# Side-chain substitutions in a nanobody against 6-carboxy-5,6,7,8-tetrahydropterin synthase

A glycine set between two histidines marks the binding site on bacterial 6-carboxy-5,6,7,8-tetrahydropterin synthase. Having no side chain, it lets a partner approach the backbone of its strand, while nearby loops offer both hydrophobic and polar groups. All structures and outcomes described here are computed predictions, untested by experiment.

Target sequence: MYKLNVESEFSAAHFLPDYSGACKRVHGHNWKIRLTVGAKKVDESGMAMDLADVRELLETCLEPLDHQILNEVAPFDQMTPTSENMARYIYEWIKKELPAHARMVQVEVFESNKFSVVYTEE

Starting nanobody: EVQLVESGGGLVQTGGSLRLSCTASGSLSDFLFMGWYRQVPGTQYELVAGITSSGNTLYEDSVKGRFTISRDNAKNTLYLQMNSLKPEDTGMYYCAGWDVVIEEDSWGQGTQVTVSS

Folding the sequences together gives this model.
Amino acid sequence: MYKLNVESEFSAAHFLPDYSGACKRVHGHNWKIRLTVGAKKVDESGMAMDLADVRELLETCLEPLDHQILNEVAPFDQMTPTSENMARYIYEWIKKELPAHARMVQVEVFESNKFSVVYTEE
Amino acid sequence: EVQLVESGGGLVQTGGSLRLSCTASGSLSDFLFMGWYRQVPGTQYELVAGITSSGNTLYEDSVKGRFTISRDNAKNTLYLQMNSLKPEDTGMYYCAGWDVVIEEDSWGQGTQVTVSS
Repeated sequence: MYKLNVESEFSAAHFLPDYSGACKRVHGHNWKIRLTVGAKKVDESGMAMDLADVRELLETCLEPLDHQILNEVAPFDQMTPTSENMARYIYEWIKKELPAHARMVQVEVFESNKFSVVYTEE
Repeated sequence: EVQLVESGGGLVQTGGSLRLSCTASGSLSDFLFMGWYRQVPGTQYELVAGITSSGNTLYEDSVKGRFTISRDNAKNTLYLQMNSLKPEDTGMYYCAGWDVVIEEDSWGQGTQVTVSS
């Protein structure tokens, strides 16, 4: 199976509710997303998928989040914009748009160069 | 490093209005998020109002409908229009922003707002 990796970035702020009900503090991040998709076969040109198309798909998913306060943008107006929830959201969004011969492998969300969360079904 | 300088604080009667200004030494366009914070004596800074470079705003519940945040990128200035002021709005008000390029927060020195009964 071939695994195809693409990355994209966006900038956004978020806050995570304090479960004690204390102060709201807004944090900015330059988010990096790594998308991994899989394909079992290559086409007649020897390519499993066009990486530019896969990256464009990822960028389309991320565009509504860019330069926003995530807590004010769907779906994060209904769920906390944690790295975990972002990873799952992006994963499920991309999954719906993949061609039939491709499959999801994982989404990795980097809050910074030091911290990331990976979501996968398996 | 961009410096932020607040102005427009002062003494005002209950029901009055003030307009706070925050002028940046550089470009406001580098700030993804900017906000006005109020320091509660002996405690942490609390966000009063915030705004993104895209124009999305966020307000503390106690100031909704009374305060309006805005930014003017051409003048490199962030504003807070404060109407229907109450004694509980008294405090030190700070301008702050998160710079997307250097990935750091910048804070001003603060301006005092005092609301008398």

Residues are numbered sequentially along each chain, without an antibody numbering scheme. At the start, the nanobody's CDR1 loop lies against target Ala13 and Val26, CDR2 meets target His67 to Ile69, and CDR3 covers target Gly28 to Asn30. Each step modifies the parent sequence, meaning the best design so far, and is compared with it.

Step 1. L58I/W98Y is predicted to bind more weakly. In the parent sequence, Leu58 of CDR2 rests against target Phe15 and Ile69, and Trp98 of CDR3 covers target Gly28 and His29. The variant cannot be placed reliably on the target, and the effects of the two substitutions cannot be separated.

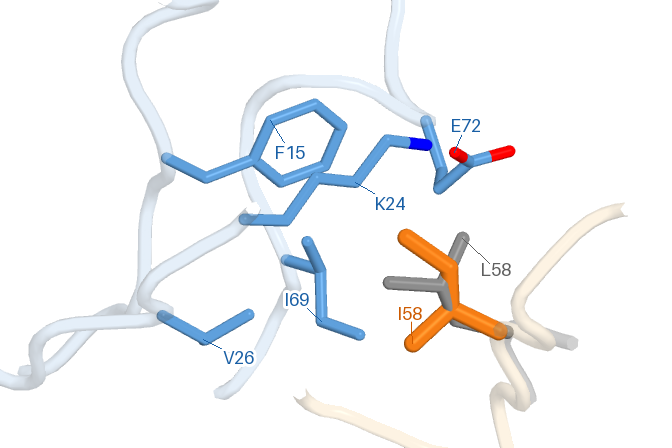
L58I, with the old side chain in gray, the new one in orange, and target residues including Phe15 and Ile69 in blue. Each close-up shows one of several predicted models, with close polar atoms joined by dashes; the discussion ignores those that don't recur across predictions.

Step 2. W98H has a strongly negative predicted effect. Histidine is smaller and more polar than tryptophan and may cover target Gly28 and His29 poorly, although no dependable binding geometry emerges to confirm this.

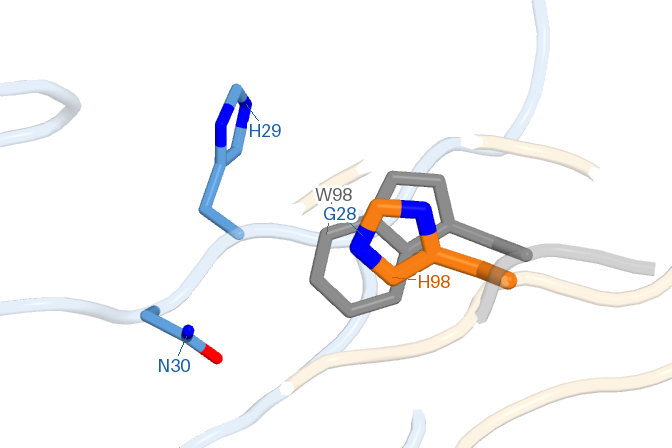
W98H beside target Gly28, His29 and Asn30.

Step 3. With F33G, the nanobody is predicted to bind much more weakly. Its Phe33, in CDR1, spans a hydrophobic patch made of target Ala13, Val26 and Ile69. Glycine removes the ring and adds flexibility, either of which could explain why the variant's placement becomes uncertain.

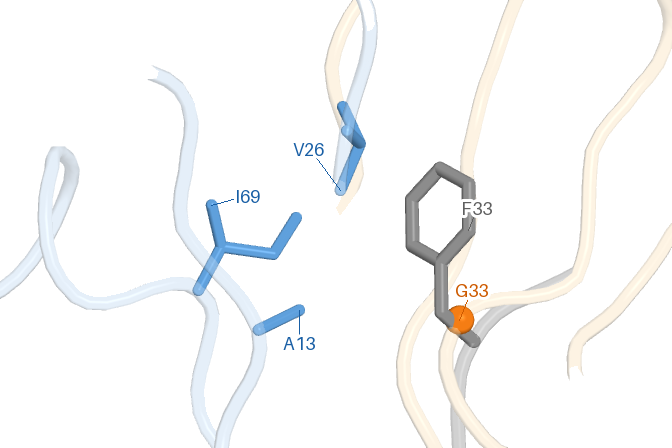
F33G laid onto the parent's pose, with target Ala13, Val26 and Ile69.

Step 4. L58F/V100N is predicted to bind more tightly and becomes the parent sequence. Binder Phe58 touches target Ile69 and Glu72, while framework Leu47 takes up contact with target Phe15. Framework Tyr45 and Tyr94 also reach target Lys24. In CDR3, Asn100 keeps the hydrogen bond that valine's backbone makes to target Asn30. Broader packing may explain the gain, but neither substitution can be credited alone.

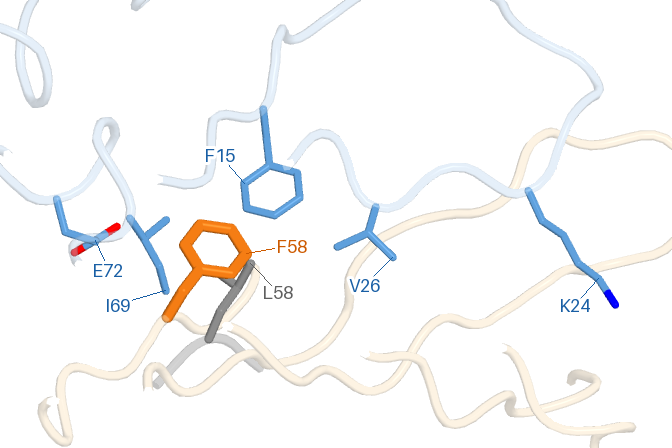
L58F among target Phe15, Lys24, Val26, Ile69 and Glu72.

Step 5. For W98F/N100V, the predicted effect is strongly negative. The parent's Trp98 now contacts target Val26 and Gly28 through Asn30, and hydrogen-bonds to the Gly28 backbone. The variant replaces this indole and restores valine at binder position 100, and no reliable complex results.

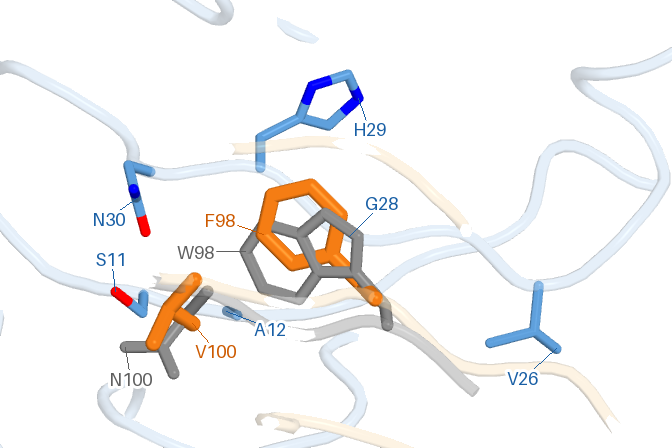
W98F/N100V near target Val26, Gly28, His29 and Asn30.

Step 6. W98F alone is also predicted to bind much more weakly, so it does harm even with binder Asn100 present. Phenylalanine has less surface than tryptophan and no ring NH to offer the backbone of target Gly28. Both may matter, but the variant's own contacts are uncertain.

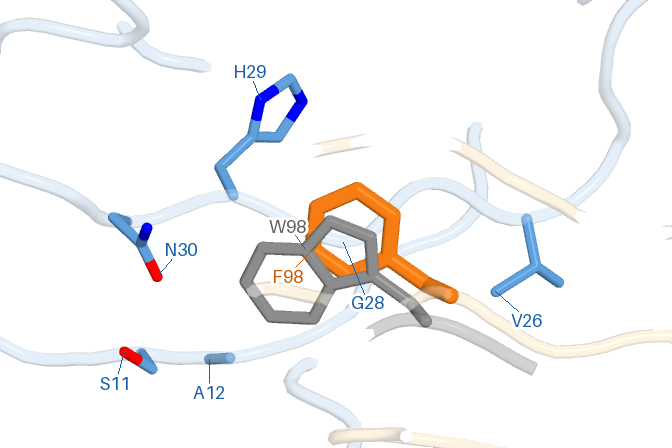
W98F near target Val26, Gly28, His29 and Asn30.

Step 7. T52S has a positive predicted effect and is carried forward. In CDR2, Thr52 only rests against target His67, Gln68 and Ile69, whereas Ser52 hydrogen-bonds to the His67 backbone and still touches the other two. Binder Ser54 also gains a hydrogen bond to target Gln68. Removing threonine's methyl group plausibly lets the hydroxyl find a better angle.

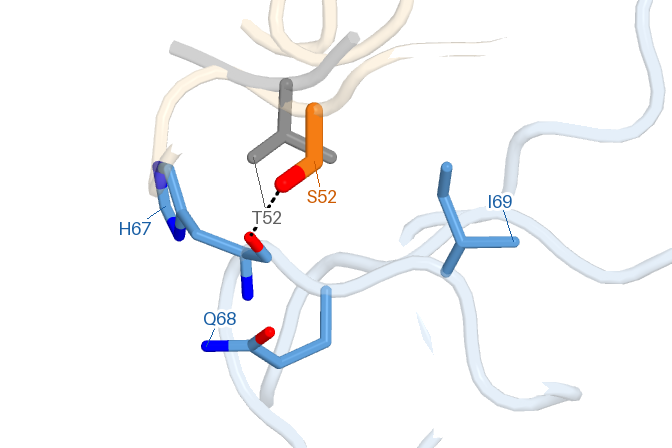
T52S against target His67, Gln68 and Ile69.

Step 8. S54G/D105E is predicted to bind more tightly, and both substitutions enter the parent sequence. In CDR2, the hydrogen bonds from Ser54 to target His67 and Gln68 give way to one between the backbones of Gly54 and His67. In CDR3, Asp105 bonds to the backbone of target Val26, but the longer Glu105 forms a salt bridge with target Arg25, and framework Tyr37 takes over the Val26 bond. The backbone pairing, the charge pairing or both could supply the gain.

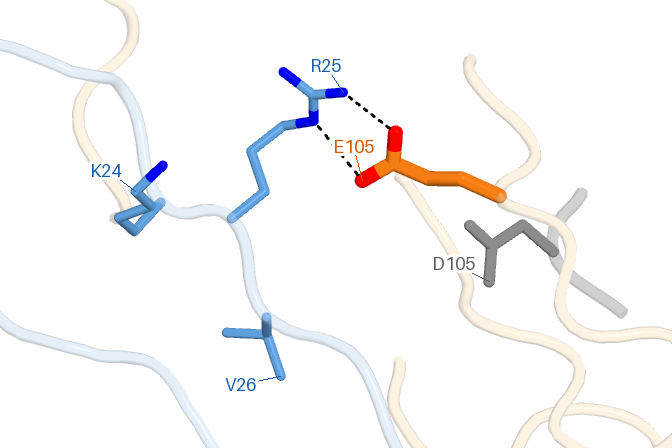
D105E beside target Lys24, Arg25 and Val26.

Step 9. The predicted effect of S53L/W98A is negative. In CDR2, Leu53 makes fuller contact with target His67 than serine does. However, binder Ala98 only grazes target Val26, giving up tryptophan's contact with target His27 and Gly28. The penalty is milder than for histidine or phenylalanine at binder position 98, but a different parent and a second substitution prevent a direct comparison.

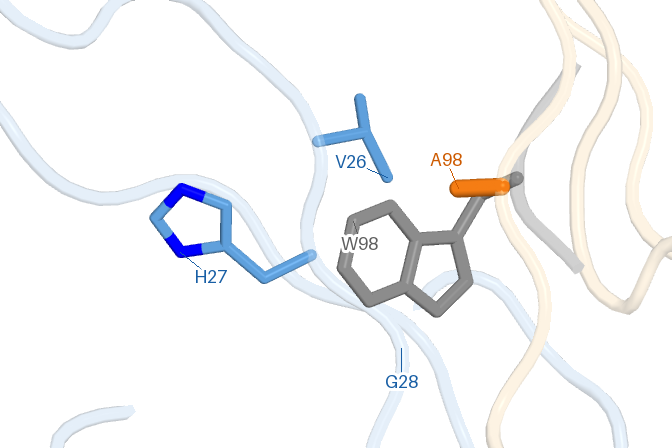
W98A with target Val26, His27 and Gly28.

Step 10. F33L/F58Y is predicted to bind much more weakly. Binder Leu33 keeps contact with target Val26 and Ile69 and adds Ala13, while binder Tyr58 still meets target Phe15 and Glu72. These contacts do not explain the drop, although lost packing at binder Leu47, Trp98 and Asn100 suggests a shifted fit.

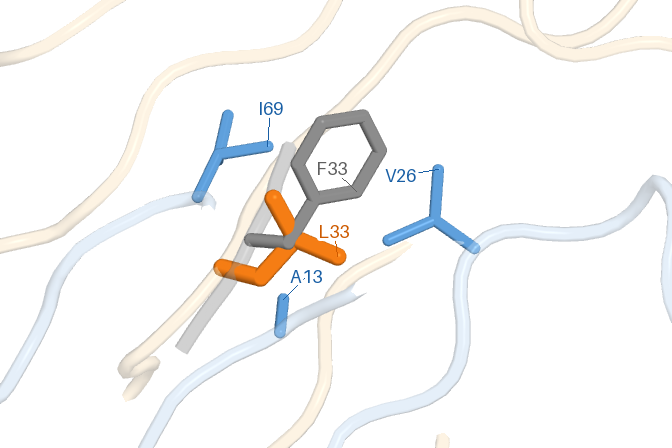
F33L with target Ala13, Val26 and Ile69.

Step 11. F33A/S52T gives a strongly negative predicted effect, and its position on the target is unresolved. Alanine removes the ring that covers target Val26 and Ile69, while threonine reverses the favorable change beside target His67. Both probably contribute.

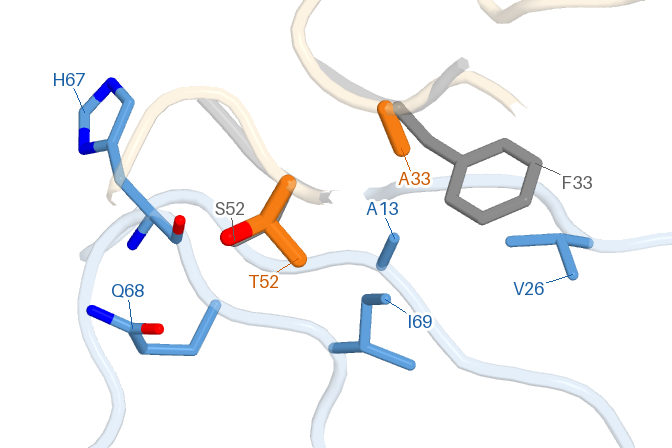
F33A/S52T laid onto the parent's pose, with target Val26, His67, Gln68 and Ile69.

Step 12. With S52H/G54L, the nanobody is again predicted to bind much more weakly. The parent's Ser52 and Gly54 both hydrogen-bond to the backbone of target His67. Bulkier residues probably obstruct this close approach, though the modelled complex is too uncertain to show it.

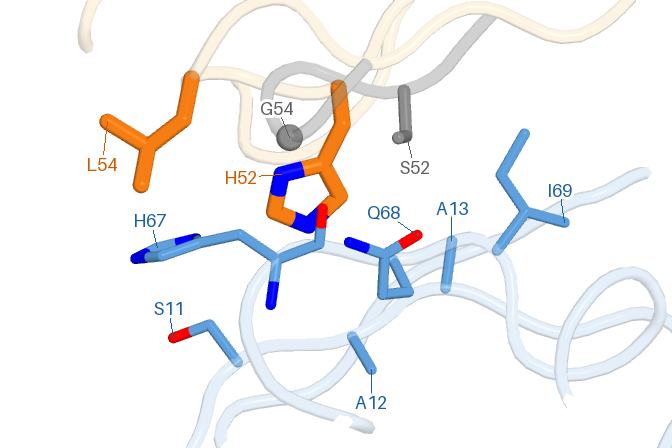
S52H/G54L near target Ala13, His67, Gln68 and Ile69.

Step 13. The predicted effect of F33Y/N56R is strongly negative. Binder Tyr33 retains the contacts with target Val26 and Ile69 but brings a hydroxyl to a hydrophobic patch. In CDR2, Arg56 stays on target Gln68 and reaches Val73, yet loses asparagine's packing against target Ile69 and its hydrogen bond to that residue's backbone.

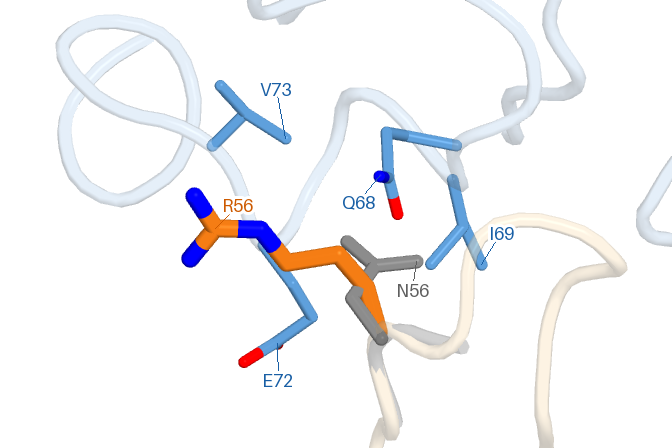
N56R with target Gln68, Ile69, Glu72 and Val73.

Step 14. N56R by itself is predicted to bind more weakly. Arginine again leaves target Ile69, and a new hydrogen bond to the backbone of target Glu72 apparently fails to compensate. The loss is smaller than in step 13, which suggests that F33Y adds its own penalty there.

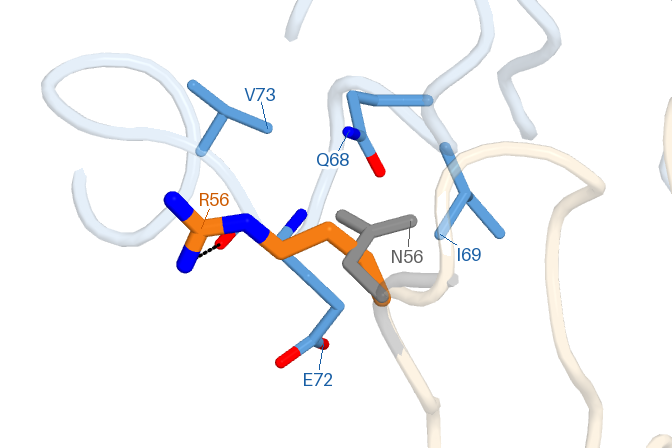
N56R as a single substitution, beside target Gln68, Ile69, Glu72 and Val73.

Step 15. G55Y/N100A has a negative predicted effect. In CDR2, Gly55 only brushes target Gln68, and tyrosine finds no lasting contact. Binder Asn100 lies against target Gly28 and His29 and hydrogen-bonds to the His29 backbone and to Asn30, whereas alanine scarcely reaches Asn30. Losing these bonds is a plausible cause, but replacing the loop glycine could also be costly.

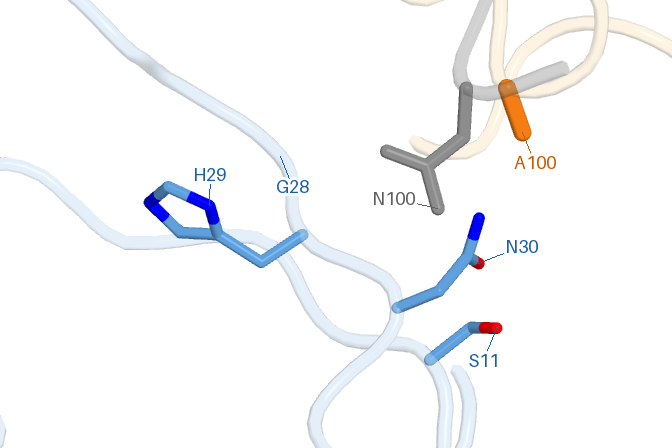
N100A with target Ser11, Gly28, His29 and Asn30.

Step 16. G54Q/N56R is predicted to bind much more weakly. Binder Gln54 touches target His67 and Gln68 without glycine's backbone hydrogen bond, and binder Arg56 trades target Gln68 and Ile69 for Glu72 and Val73. The loss exceeds that of N56R alone, consistent with glutamine disturbing the close fit of CDR2.

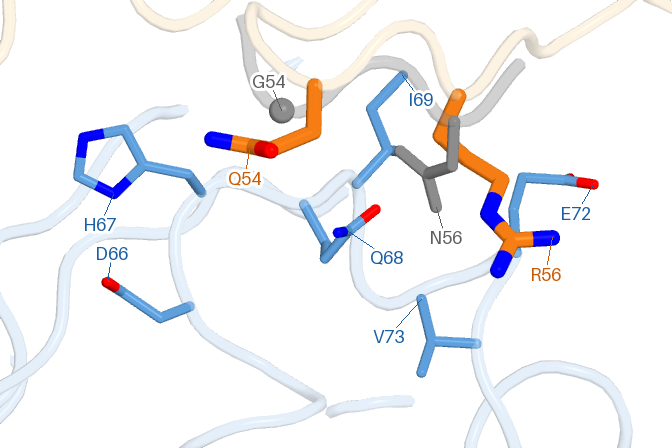
G54Q/N56R along target His67, Gln68, Ile69, Glu72 and Val73.

The best design is the one from step 8, carrying T52S/S54G/L58F/V100N/D105E. It is predicted to bind much more tightly than the starting nanobody, and its interface is modelled with confidence.

Final nanobody: EVQLVESGGGLVQTGGSLRLSCTASGSLSDFLFMGWYRQVPGTQYELVAGISSGGNTFYEDSVKGRFTISRDNAKNTLYLQMNSLKPEDTGMYYCAGWDNVIEEESWGQGTQVTVSS

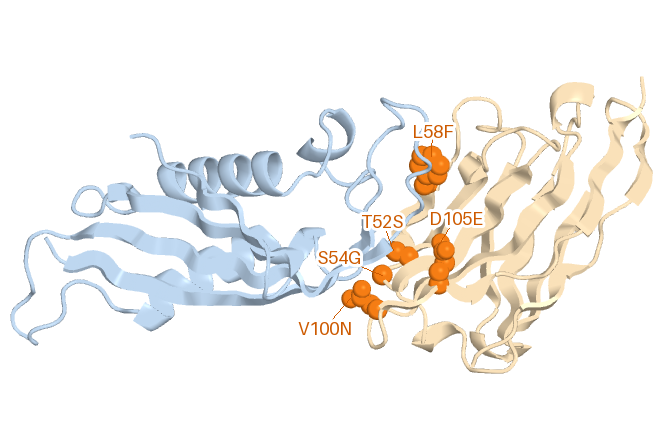
The final complex, with the target in pale blue, the nanobody in pale orange, and side chains that differ from the start as orange spheres.

Against this target, the predictions favor a binder with tryptophan at position 98, over target Gly28, and phenylalanine at 33, on target Val26 and Ile69. In CDR2 they favor compact residues that hydrogen-bond along target His67 to Ile69, namely Ser52, Gly54 and Asn56. The preferred binder also sets Phe58 against target Phe15 and Glu72, Asn100 against target His29 and Asn30, and Glu105 against target Arg25, although these three, like Gly54, show their gains only in paired substitutions. The predictions argue against replacing binder Trp98 or Phe33, even with another aromatic residue, and against adding bulk at binder positions 52, 54 and 56.